Interviewer: The target is a response regulatory domain-containing protein from Gammaproteobacteria.

Target sequence: MENNKSGTILVVEDEPGVRDVAVQMLEFAGFDVIEAVDAASGLQRFKENPQIDLVFTDVIMPGGTSGIEMSKEILVQNPHILILLATGYLDKAEALIDKAAHSSNIAGVAKPYDINIIPDLISSMISSASAEPL

Starting nanobody, numbered sequentially along the chain: QVQLVETGGGLVQPGGSLRLSCTASGFFSGFIHMTWYRQAPGKQRELVAVIRSRGGKTNYTDSVRGRFTISRDNTKNMVYLQMNSLKPEDTAVYYCNVEGLKSWGQGTQVTVSS

The predicted pose of the binder on its target:
């Protein structure tokens, strides 16, 4: 696991233990991390923190608003934000996203995810979004 | 579990063609760079081809340029490598991956032999 990554990640996860692991994983890799516990607080953190490069969010959360719906709202407000969804229902999430505006900025990973892979995947998403020549 | 499965390898004569396929599971993305690598026995894994999701731009290592074509189908979460005019020097195990990811599939063997 490398600790030389950079970027600001908003983690949206309602389960404290899972959220803590995600935060520690990303901070150890070198990211700055902002936390939220649900979609409402996720939207608030996004508004407060224009430096956020990527939102890493669970899809199913209490309070009736999914991580997918939160992500769509974020992308309406800032279409440059990258989204990584974590879900136990990856095929369903992909189908729902396929028809959405700005779906090219949304990726998904199946839960349970490998903590050794996520930082590299996020770093790859951020570097790919820069649209630099190969 | 992010998983990449390579298929389509085989034994082929020099000058022949093969099409490799890469199926990704455990993740989806339409914008991450996807890469084919190869590893010949006793050698380090080397980059072969890269495809960007945005704009579909591709790049190739010099030894395969003009003979190999990388492509992708994001709706099927698949990446392909069309290999034409194959040479014995192309003999290797071929792997696909997300650029920068250190987790690898089993690969698919390509053997070019007369």
């Amino acid at each position: 696991m490398e600790n030389n990554k950079s970027g600001t990640i908003l983690v949206v996860e309602d389960e404290p233990g899972v959220r803590d692991v995600a935060v520690q994983m990303l901070e150890f890799a070198g990211f700055d991390v902002i936390e939220a516990v649900d979609a409402a607080s996720g939207l608030q953190r996004f508004k407060e923190n224009p430096q956020i490069d990527l939102v890493f969010t669970d899809v199913i959360m209490p309070g009736g608003t999914s991580g997918i719906e939160m992500s769509k709202e974020i992308l309406v407000q800032n279409p440059h934000i990258l989204i990584l969804l974590a879900t136990g229902y990856l095929d369903k999430a992909e189908a729902l996203i396929d028809k959405a505006a700005h779906s090219s900025n949304i990726a998904g990973v199946a839960k349970p995810y490998d903590i050794n892979i996520i930082p590299d995947l996020i770093s790859s998403m951020i570097s790919s979004a820069s649209a630099e020549p190969l | 579990q992010v998983q990449l499965v390579e298929t389509g390898g085989g034994l082929v004569q020099p000058g022949g063609s093969l099409r490799l396929s890469c199926t990704a599971s455990g993740f989806f993305s339409g914008f991450i760079h996807m890469t084919w690598y190869r590893q010949a026995p006793g050698k380090q894994r080397e980059l072969v081809a890269v495809i960007r999701s945005r704009g579909g731009k591709t790049n190739y290592t010099d030894s395969v340029r003009g003979r190999f074509t990388i492509s992708r189908d994001n709706t099927k979460n698949m990446v392909y490598l069309q290999m034409n005019s194959l040479k014995p020097e192309d003999t290797a195990v071929y792997y696909c991956n997300v650029e920068g990811l250190k987790s690898w599939g089993q690969g698919t063997q390509v053997t070019v032999s007369s």

Designer: All the structures and binding outcomes here are computer predictions, not measurements.

Interviewer: What happens in the first round, with G26L/F31K/G100F?

Designer: Computed binding goes down sharply, and the starting design remains the template. In that design, the binder's Gly26 forms a backbone hydrogen bond with target Ala110, Phe31 rests against target Leu82, Ser104, Asn105 and Met125, and Gly100 just grazes target Asp120. The variant has no reliable placement on the target. Putting a charged lysine against leucine and methionine could be costly, but so could adding bulk at either glycine.

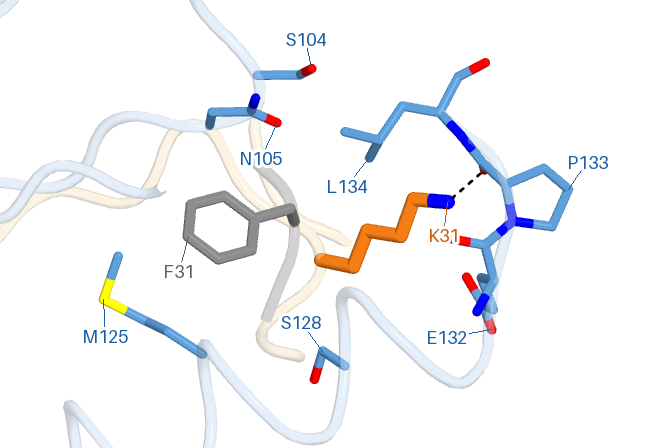
F31K near target Ser104, Asn105 and Met125, with the old side chain in gray, the new one in orange and target residues in blue. Only one of the repeated predictions is pictured each time, with dashes for its possible hydrogen bonds; only those that persist from model to model count as bonds in the text.

Interviewer: And F31I/H33D/E99K/K102S?

Designer: That combination is predicted to be advantageous and becomes the template. In CDR1, Ile31 keeps target Leu82 and Met125, trading Ser104 and Asn105 for Ala129, a more uniformly nonpolar setting. Asp33 lies against target Ser128 as histidine did, and adds a hydrogen bond through its backbone. In CDR3, Lys99 retains the backbone bond to target Ser124, while Ser102 gives up lysine's salt bridge to target Glu2. No single swap can take the credit.

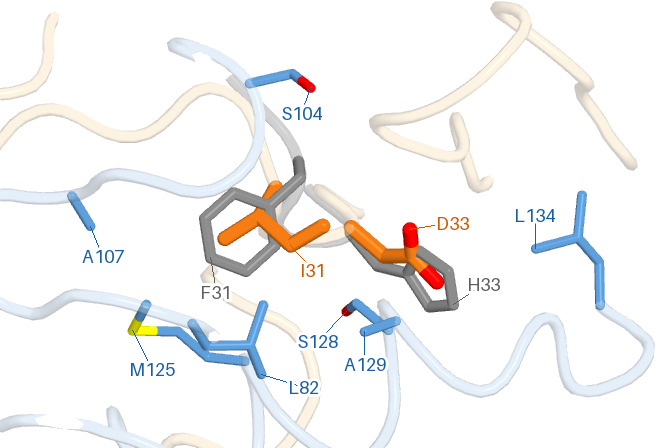
F31I and H33D, with target Leu82, Met125, Ser128 and Ala129.

Interviewer: What about F28D alone?

Designer: It is predicted to be severely damaging, so the template stands. The binder's Phe28, in CDR1, nestles between Leu90, Ala93 and Glu94 of a target helix and Ala107 and Gly108 of a target strand, bonding backbone to backbone with Gly108. With aspartate, no dependable complex emerges. I infer that the ring is an anchor: a short carboxylate cannot fill that space, and it brings negative charge toward target Glu94.

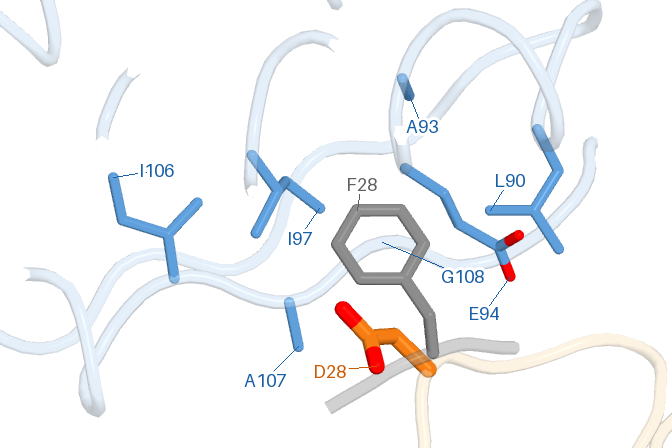
F28D among target Leu90, Ala93, Glu94, Ile97, Ala107 and Gly108.

Interviewer: How does D33N fare?

Designer: It is predicted to be tolerated, with no real change, and the template keeps aspartate. Asparagine has the same contact and backbone hydrogen bond with target Ser128, which suggests the charge matters little. Elsewhere, the binder's Leu101 picks up target Ile117, while its Lys99 loses the bond to target Ser124.

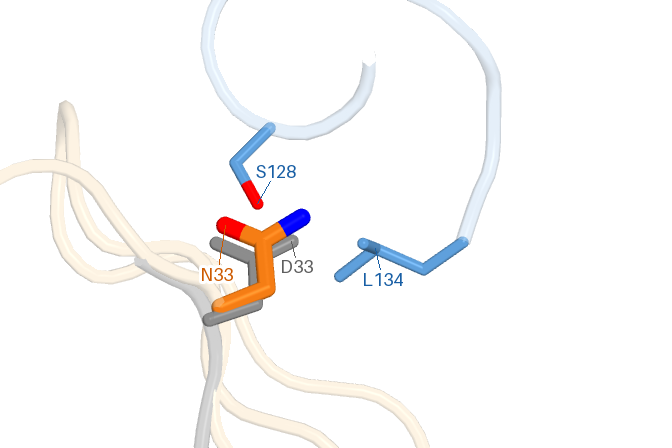
D33N beside target Ser128 and Leu134.

Interviewer: What does I31M do?

Designer: Computed binding goes down, and isoleucine stays. Methionine leaves target Leu82, Met125 and Ala129 for Ser104, Asn105 and Ala107. The binder's Phe28 and Ser29 also lose contact with target Ala93 and Ala107, respectively, despite some gains elsewhere. Being hydrophobic is apparently not enough; the compact, branched isoleucine may fit the nonpolar patch better than a long, flexible chain.

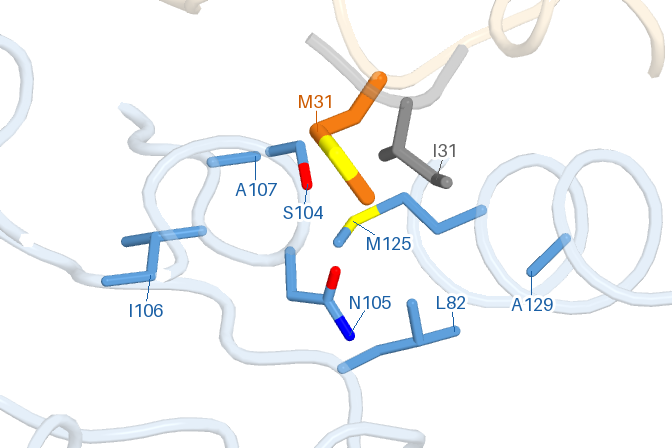
I31M, with target Leu82, Ser104, Asn105, Ala107, Met125 and Ala129.

Interviewer: Take F27M/F28D/I32S/N59F.

Designer: The calculation strongly disfavors it, leaving the template as it is. In the template, the binder's Phe27 touches target Val109, Ile32 touches target Leu121 and Met125, and Asn59 in CDR2 bonds to the backbone of target Leu134. The variant cannot be positioned with any certainty. F28D did that by itself, so we learn little about its companions.

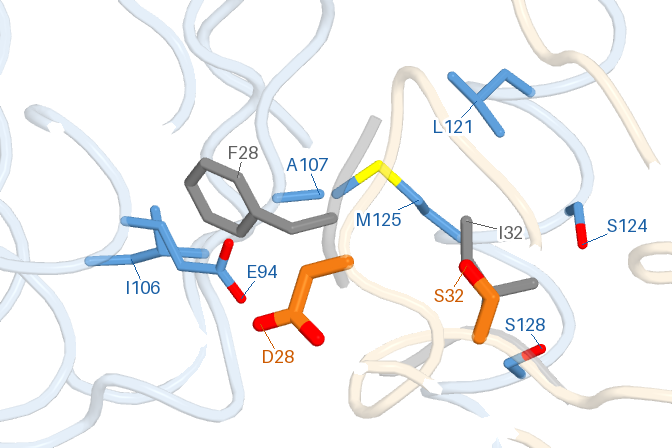
F28D and I32S laid onto the template's pose, with target Glu94, Ala107, Leu121 and Met125.

Interviewer: And K99S?

Designer: This swap is predicted to be damaging, so lysine remains. Serine keeps the backbone hydrogen bond to target Ser124. Farther away, the binder's Phe27 loses target Val109 and its Arg52 gains a bond to the backbone of target Ala131. The contacts offer no clear explanation for the drop.

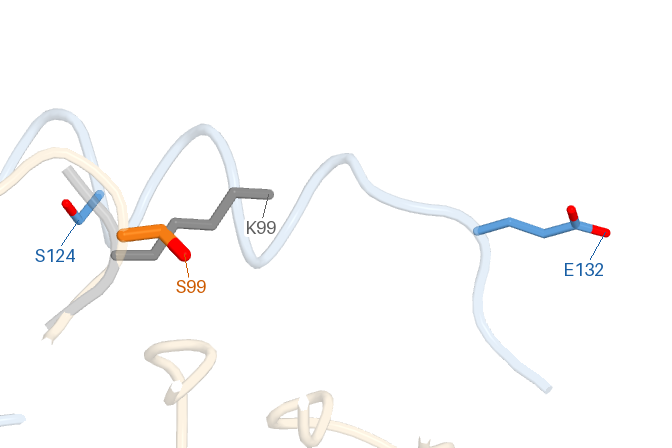
K99S, with target Ser124 and Glu132.

Interviewer: What comes of R52N?

Designer: Computed binding goes down, and the template keeps arginine. The binder's Arg52, in CDR2, hydrogen bonds to the backbone of Glu132 in the target's C-terminal tail and leans on Leu134. Asparagine preserves only the Leu134 contact, probably because it lacks the reach. The binder's Arg54 also lets go of target Asn105 and Ala129, and its Ile31 of target Leu82.

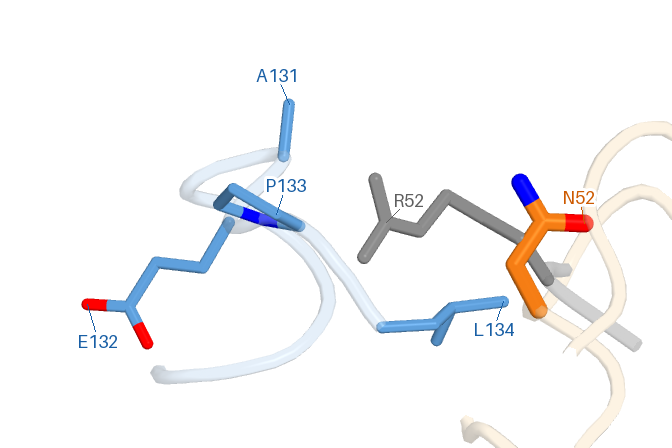
R52N beside target Ala131, Glu132, Pro133 and Leu134.

Interviewer: How about I32T?

Designer: The calculation favors it, and it becomes the template. The binder's Ile32 sat on Leu121 and Met125 of the target's last helix; threonine sits on Ser124 and Met125. Target Leu121 is now met by the binder's Phe27 and Leu101, and Leu101 reaches target Ile117 too, although Phe27 leaves target Val109 and Arg54 leaves target Ala129. A smaller, still branched and partly polar side chain may suit the neighboring serine while letting other residues cover the leucine.

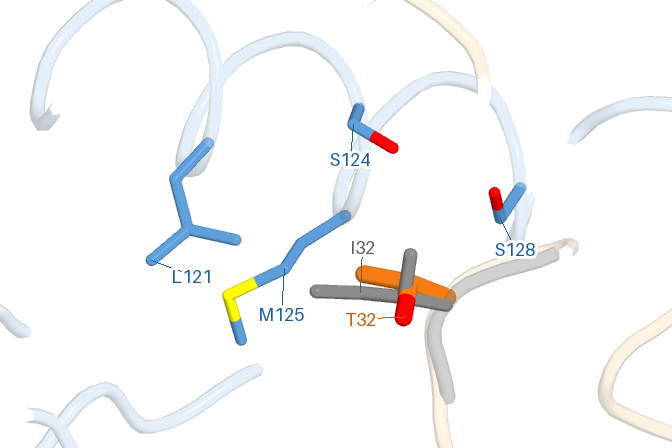
I32T against target Leu121, Ser124, Met125 and Ser128.

Interviewer: What is the result for G26N/T58S/N59D?

Designer: Computed binding holds about level, so these swaps aren't carried forward. The binder's Asn26 keeps the backbone bond to target Ala110 and now packs against it as well. In CDR2, Ser58 merely brushes target Leu134 as threonine did, and Asp59 rests on it as asparagine did. Position 26 appears to have room for a modest side chain.

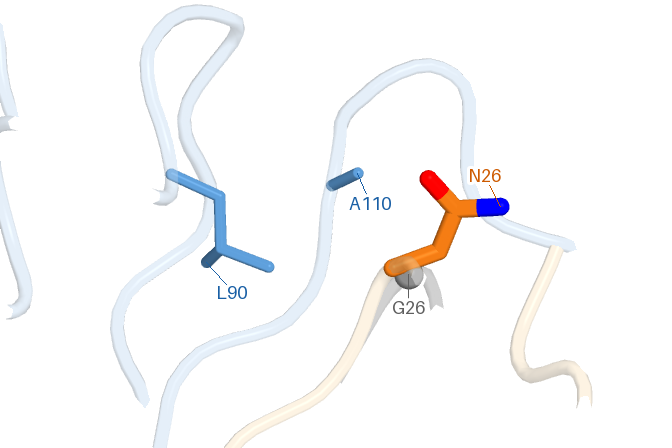
G26N near target Leu90 and Ala110.

Interviewer: And R52F/T58W/S103W?

Designer: This set is disfavored by the calculation, and the template is unchanged. The binder's Phe52 lies on target Pro133 and Leu134, but its ring cannot replace arginine's hydrogen bond to target Glu132. Trp58 finds no lasting contact, while Trp103 packs onto target Ile117, which serine hardly reached. The binder's Gln1 takes over the backbone bond to target Ala110 from Gly26, and its Phe28 loses target Leu90. Either that rearrangement or the missing arginine could outweigh the added aromatic contact.

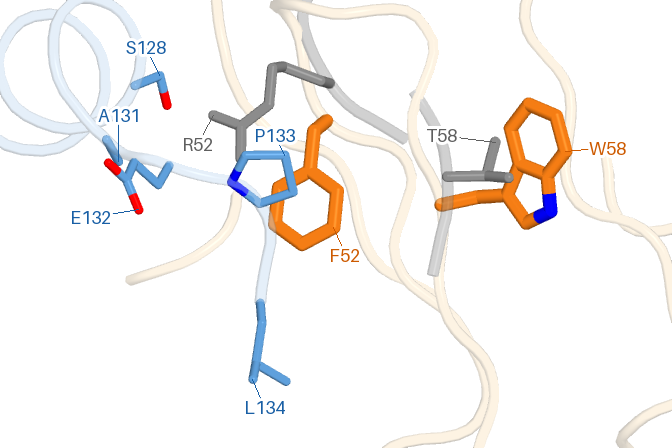
R52F and T58W, with target Ser128, Glu132, Pro133 and Leu134.

Interviewer: What happens with S29A/G30P/S53G?

Designer: Computed binding goes up, making this the template. The binder's Pro30 settles against target Ser104, which glycine only skimmed. Ala29 has a lighter touch on target Ala107 than serine had, and Gly53 gives up a faint contact with target Ser128. Meanwhile, the binder's Val2 gains target Ile117, Phe27 moves from target Leu121 back to Val109, and Arg54 switches its hydrogen bond from target Asn105 to the backbone of Ala129. Proline may steady CDR1 in a useful shape, though its effect isn't isolated.

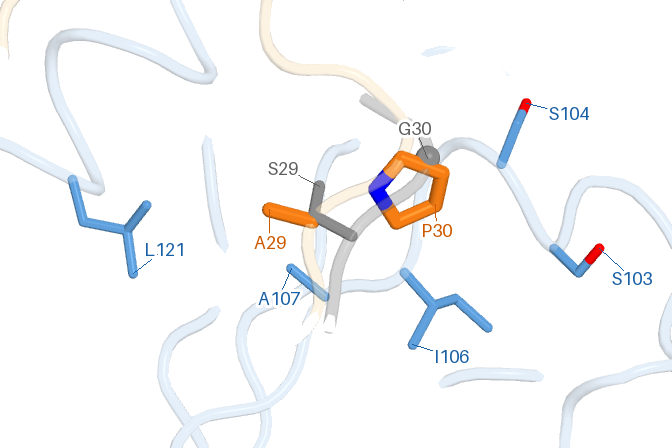
G30P and S29A, with target Ser104, Ala107 and Leu121.

Interviewer: How does F27M/F28L/A29G/S102R turn out?

Designer: It is predicted to be heavily damaging and is set aside. The binder's Leu28 still meets target Leu90, Glu94 and Ile97 and keeps the backbone bond to Gly108, but loses the ring's packing on Ala107 and Gly108. Met27 moves from target Val109 to Leu121, Gly29 makes only glancing contact, and Ile31 slips off target Leu82 and Ala129. Arg102 replaces serine's hydrogen bond to target Asp120 with a salt bridge, yet comes close to the like-charged target Lys5. A looser CDR1 and charge repulsion are both plausible causes.

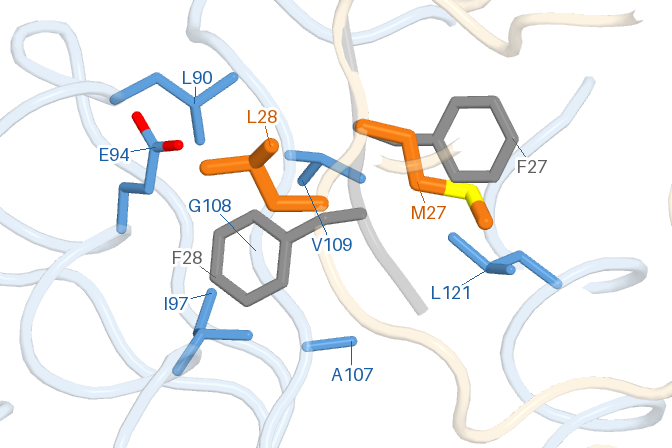
F28L and F27M, with target Leu90, Glu94, Ile97, Ala107, Gly108, Val109 and Leu121.

Interviewer: What about G26S/F28Y/K57P/T58I?

Designer: Computed binding goes down, and the template stays. The binder's Ser26 preserves the bond to target Ala110. Tyr28 keeps target Glu94, Ile97 and the Gly108 backbone bond, but no longer packs on Leu90, Ala107 or Gly108; perhaps its hydroxyl fits poorly. In CDR2, Pro57 loses lysine's hydrogen bond to the backbone of target Leu134, along with most of the contact, and Ile58 has no stable partner. Either loop could be responsible.

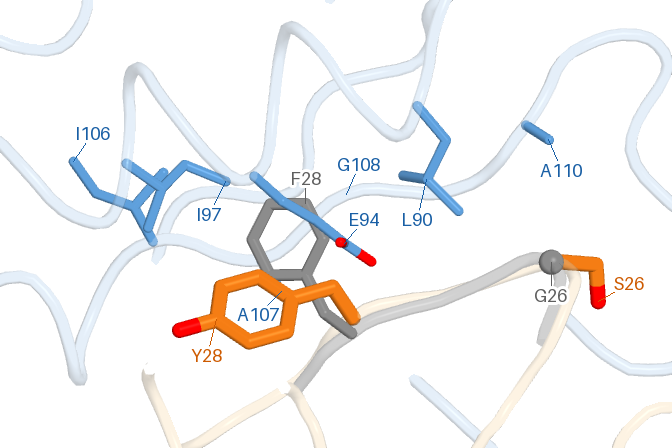
F28Y and G26S, with target Leu90, Glu94, Ile97, Ala107, Gly108 and Ala110.

Interviewer: And G26P/R52K/V98S?

Designer: The calculation disfavors it by a wide margin. The binder's Pro26 keeps the backbone bond to target Ala110 and adds contact with Ile117, and Ser98 gains a hydrogen bond to target Ser124, which valine scarcely touched. Lys52, however, loses arginine's bonds to the backbone of target Ala131 and Glu132, retaining only the Leu134 contact. That fits the other replacements of Arg52, though proline could also strain CDR1, and serine could weaken the binder's own packing.

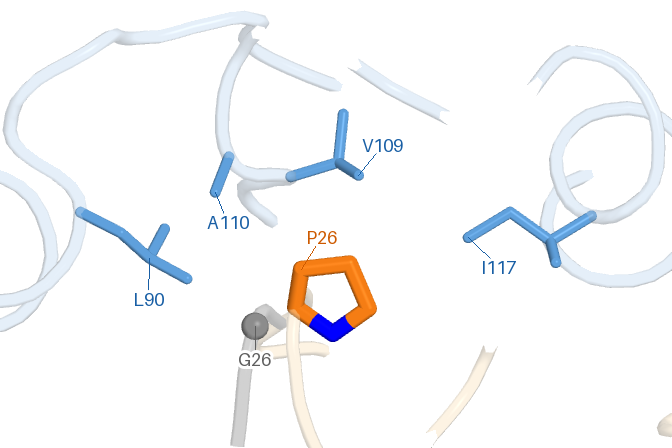
G26P, with target Leu90, Val109, Ala110 and Ile117.

Interviewer: Which design comes out best overall?

Designer: The template carrying S29A/G30P/F31I/I32T/H33D/S53G/E99K/K102S. Its computed binding is far above the starting design's, and its interface is predicted with confidence.

Its sequence: QVQLVETGGGLVQPGGSLRLSCTASGFFAPITDMTWYRQAPGKQRELVAVIRGRGGKTNYTDSVRGRFTISRDNTKNMVYLQMNSLKPEDTAVYYCNVKGLSSWGQGTQVTVSS

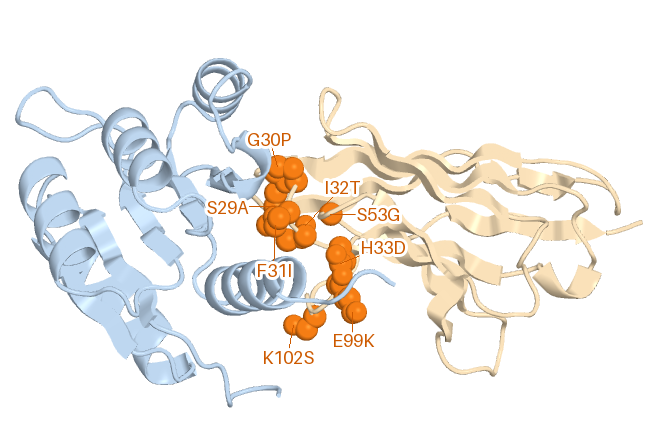
The whole final complex, with the target pale blue, the binder pale orange and side chains that differ from the start as orange spheres.

Interviewer: So what does this target want from a binder?

Designer: The predictions favor a close-fitting CDR1. They favor phenylalanine at binder position 28, between the target's Leu90 helix and Gly108 strand, with backbone bonds from positions 26 and 28 to that strand. Isoleucine at 31 suits target Leu82, Met125 and Ala129, and threonine at 32 suits target Ser124 and Met125. Proline at 30 belongs to a favored combination, and 33 accepts aspartate or asparagine.

In CDR2, they favor arginine at 52, reaching the backbone of the target's tail, with Arg54 and Lys57 bonding nearby. In CDR3, lysine is preferred to serine at 99, and Ser102 bonds to target Asp120.

The clearest things to avoid are aspartate at binder position 28, methionine at 31 and asparagine at 52. Every other replacement of Phe28 or Arg52 also appears in a disfavored design, though alongside other swaps. An added salt bridge or aromatic contact does not guarantee better predicted binding when existing contacts are lost.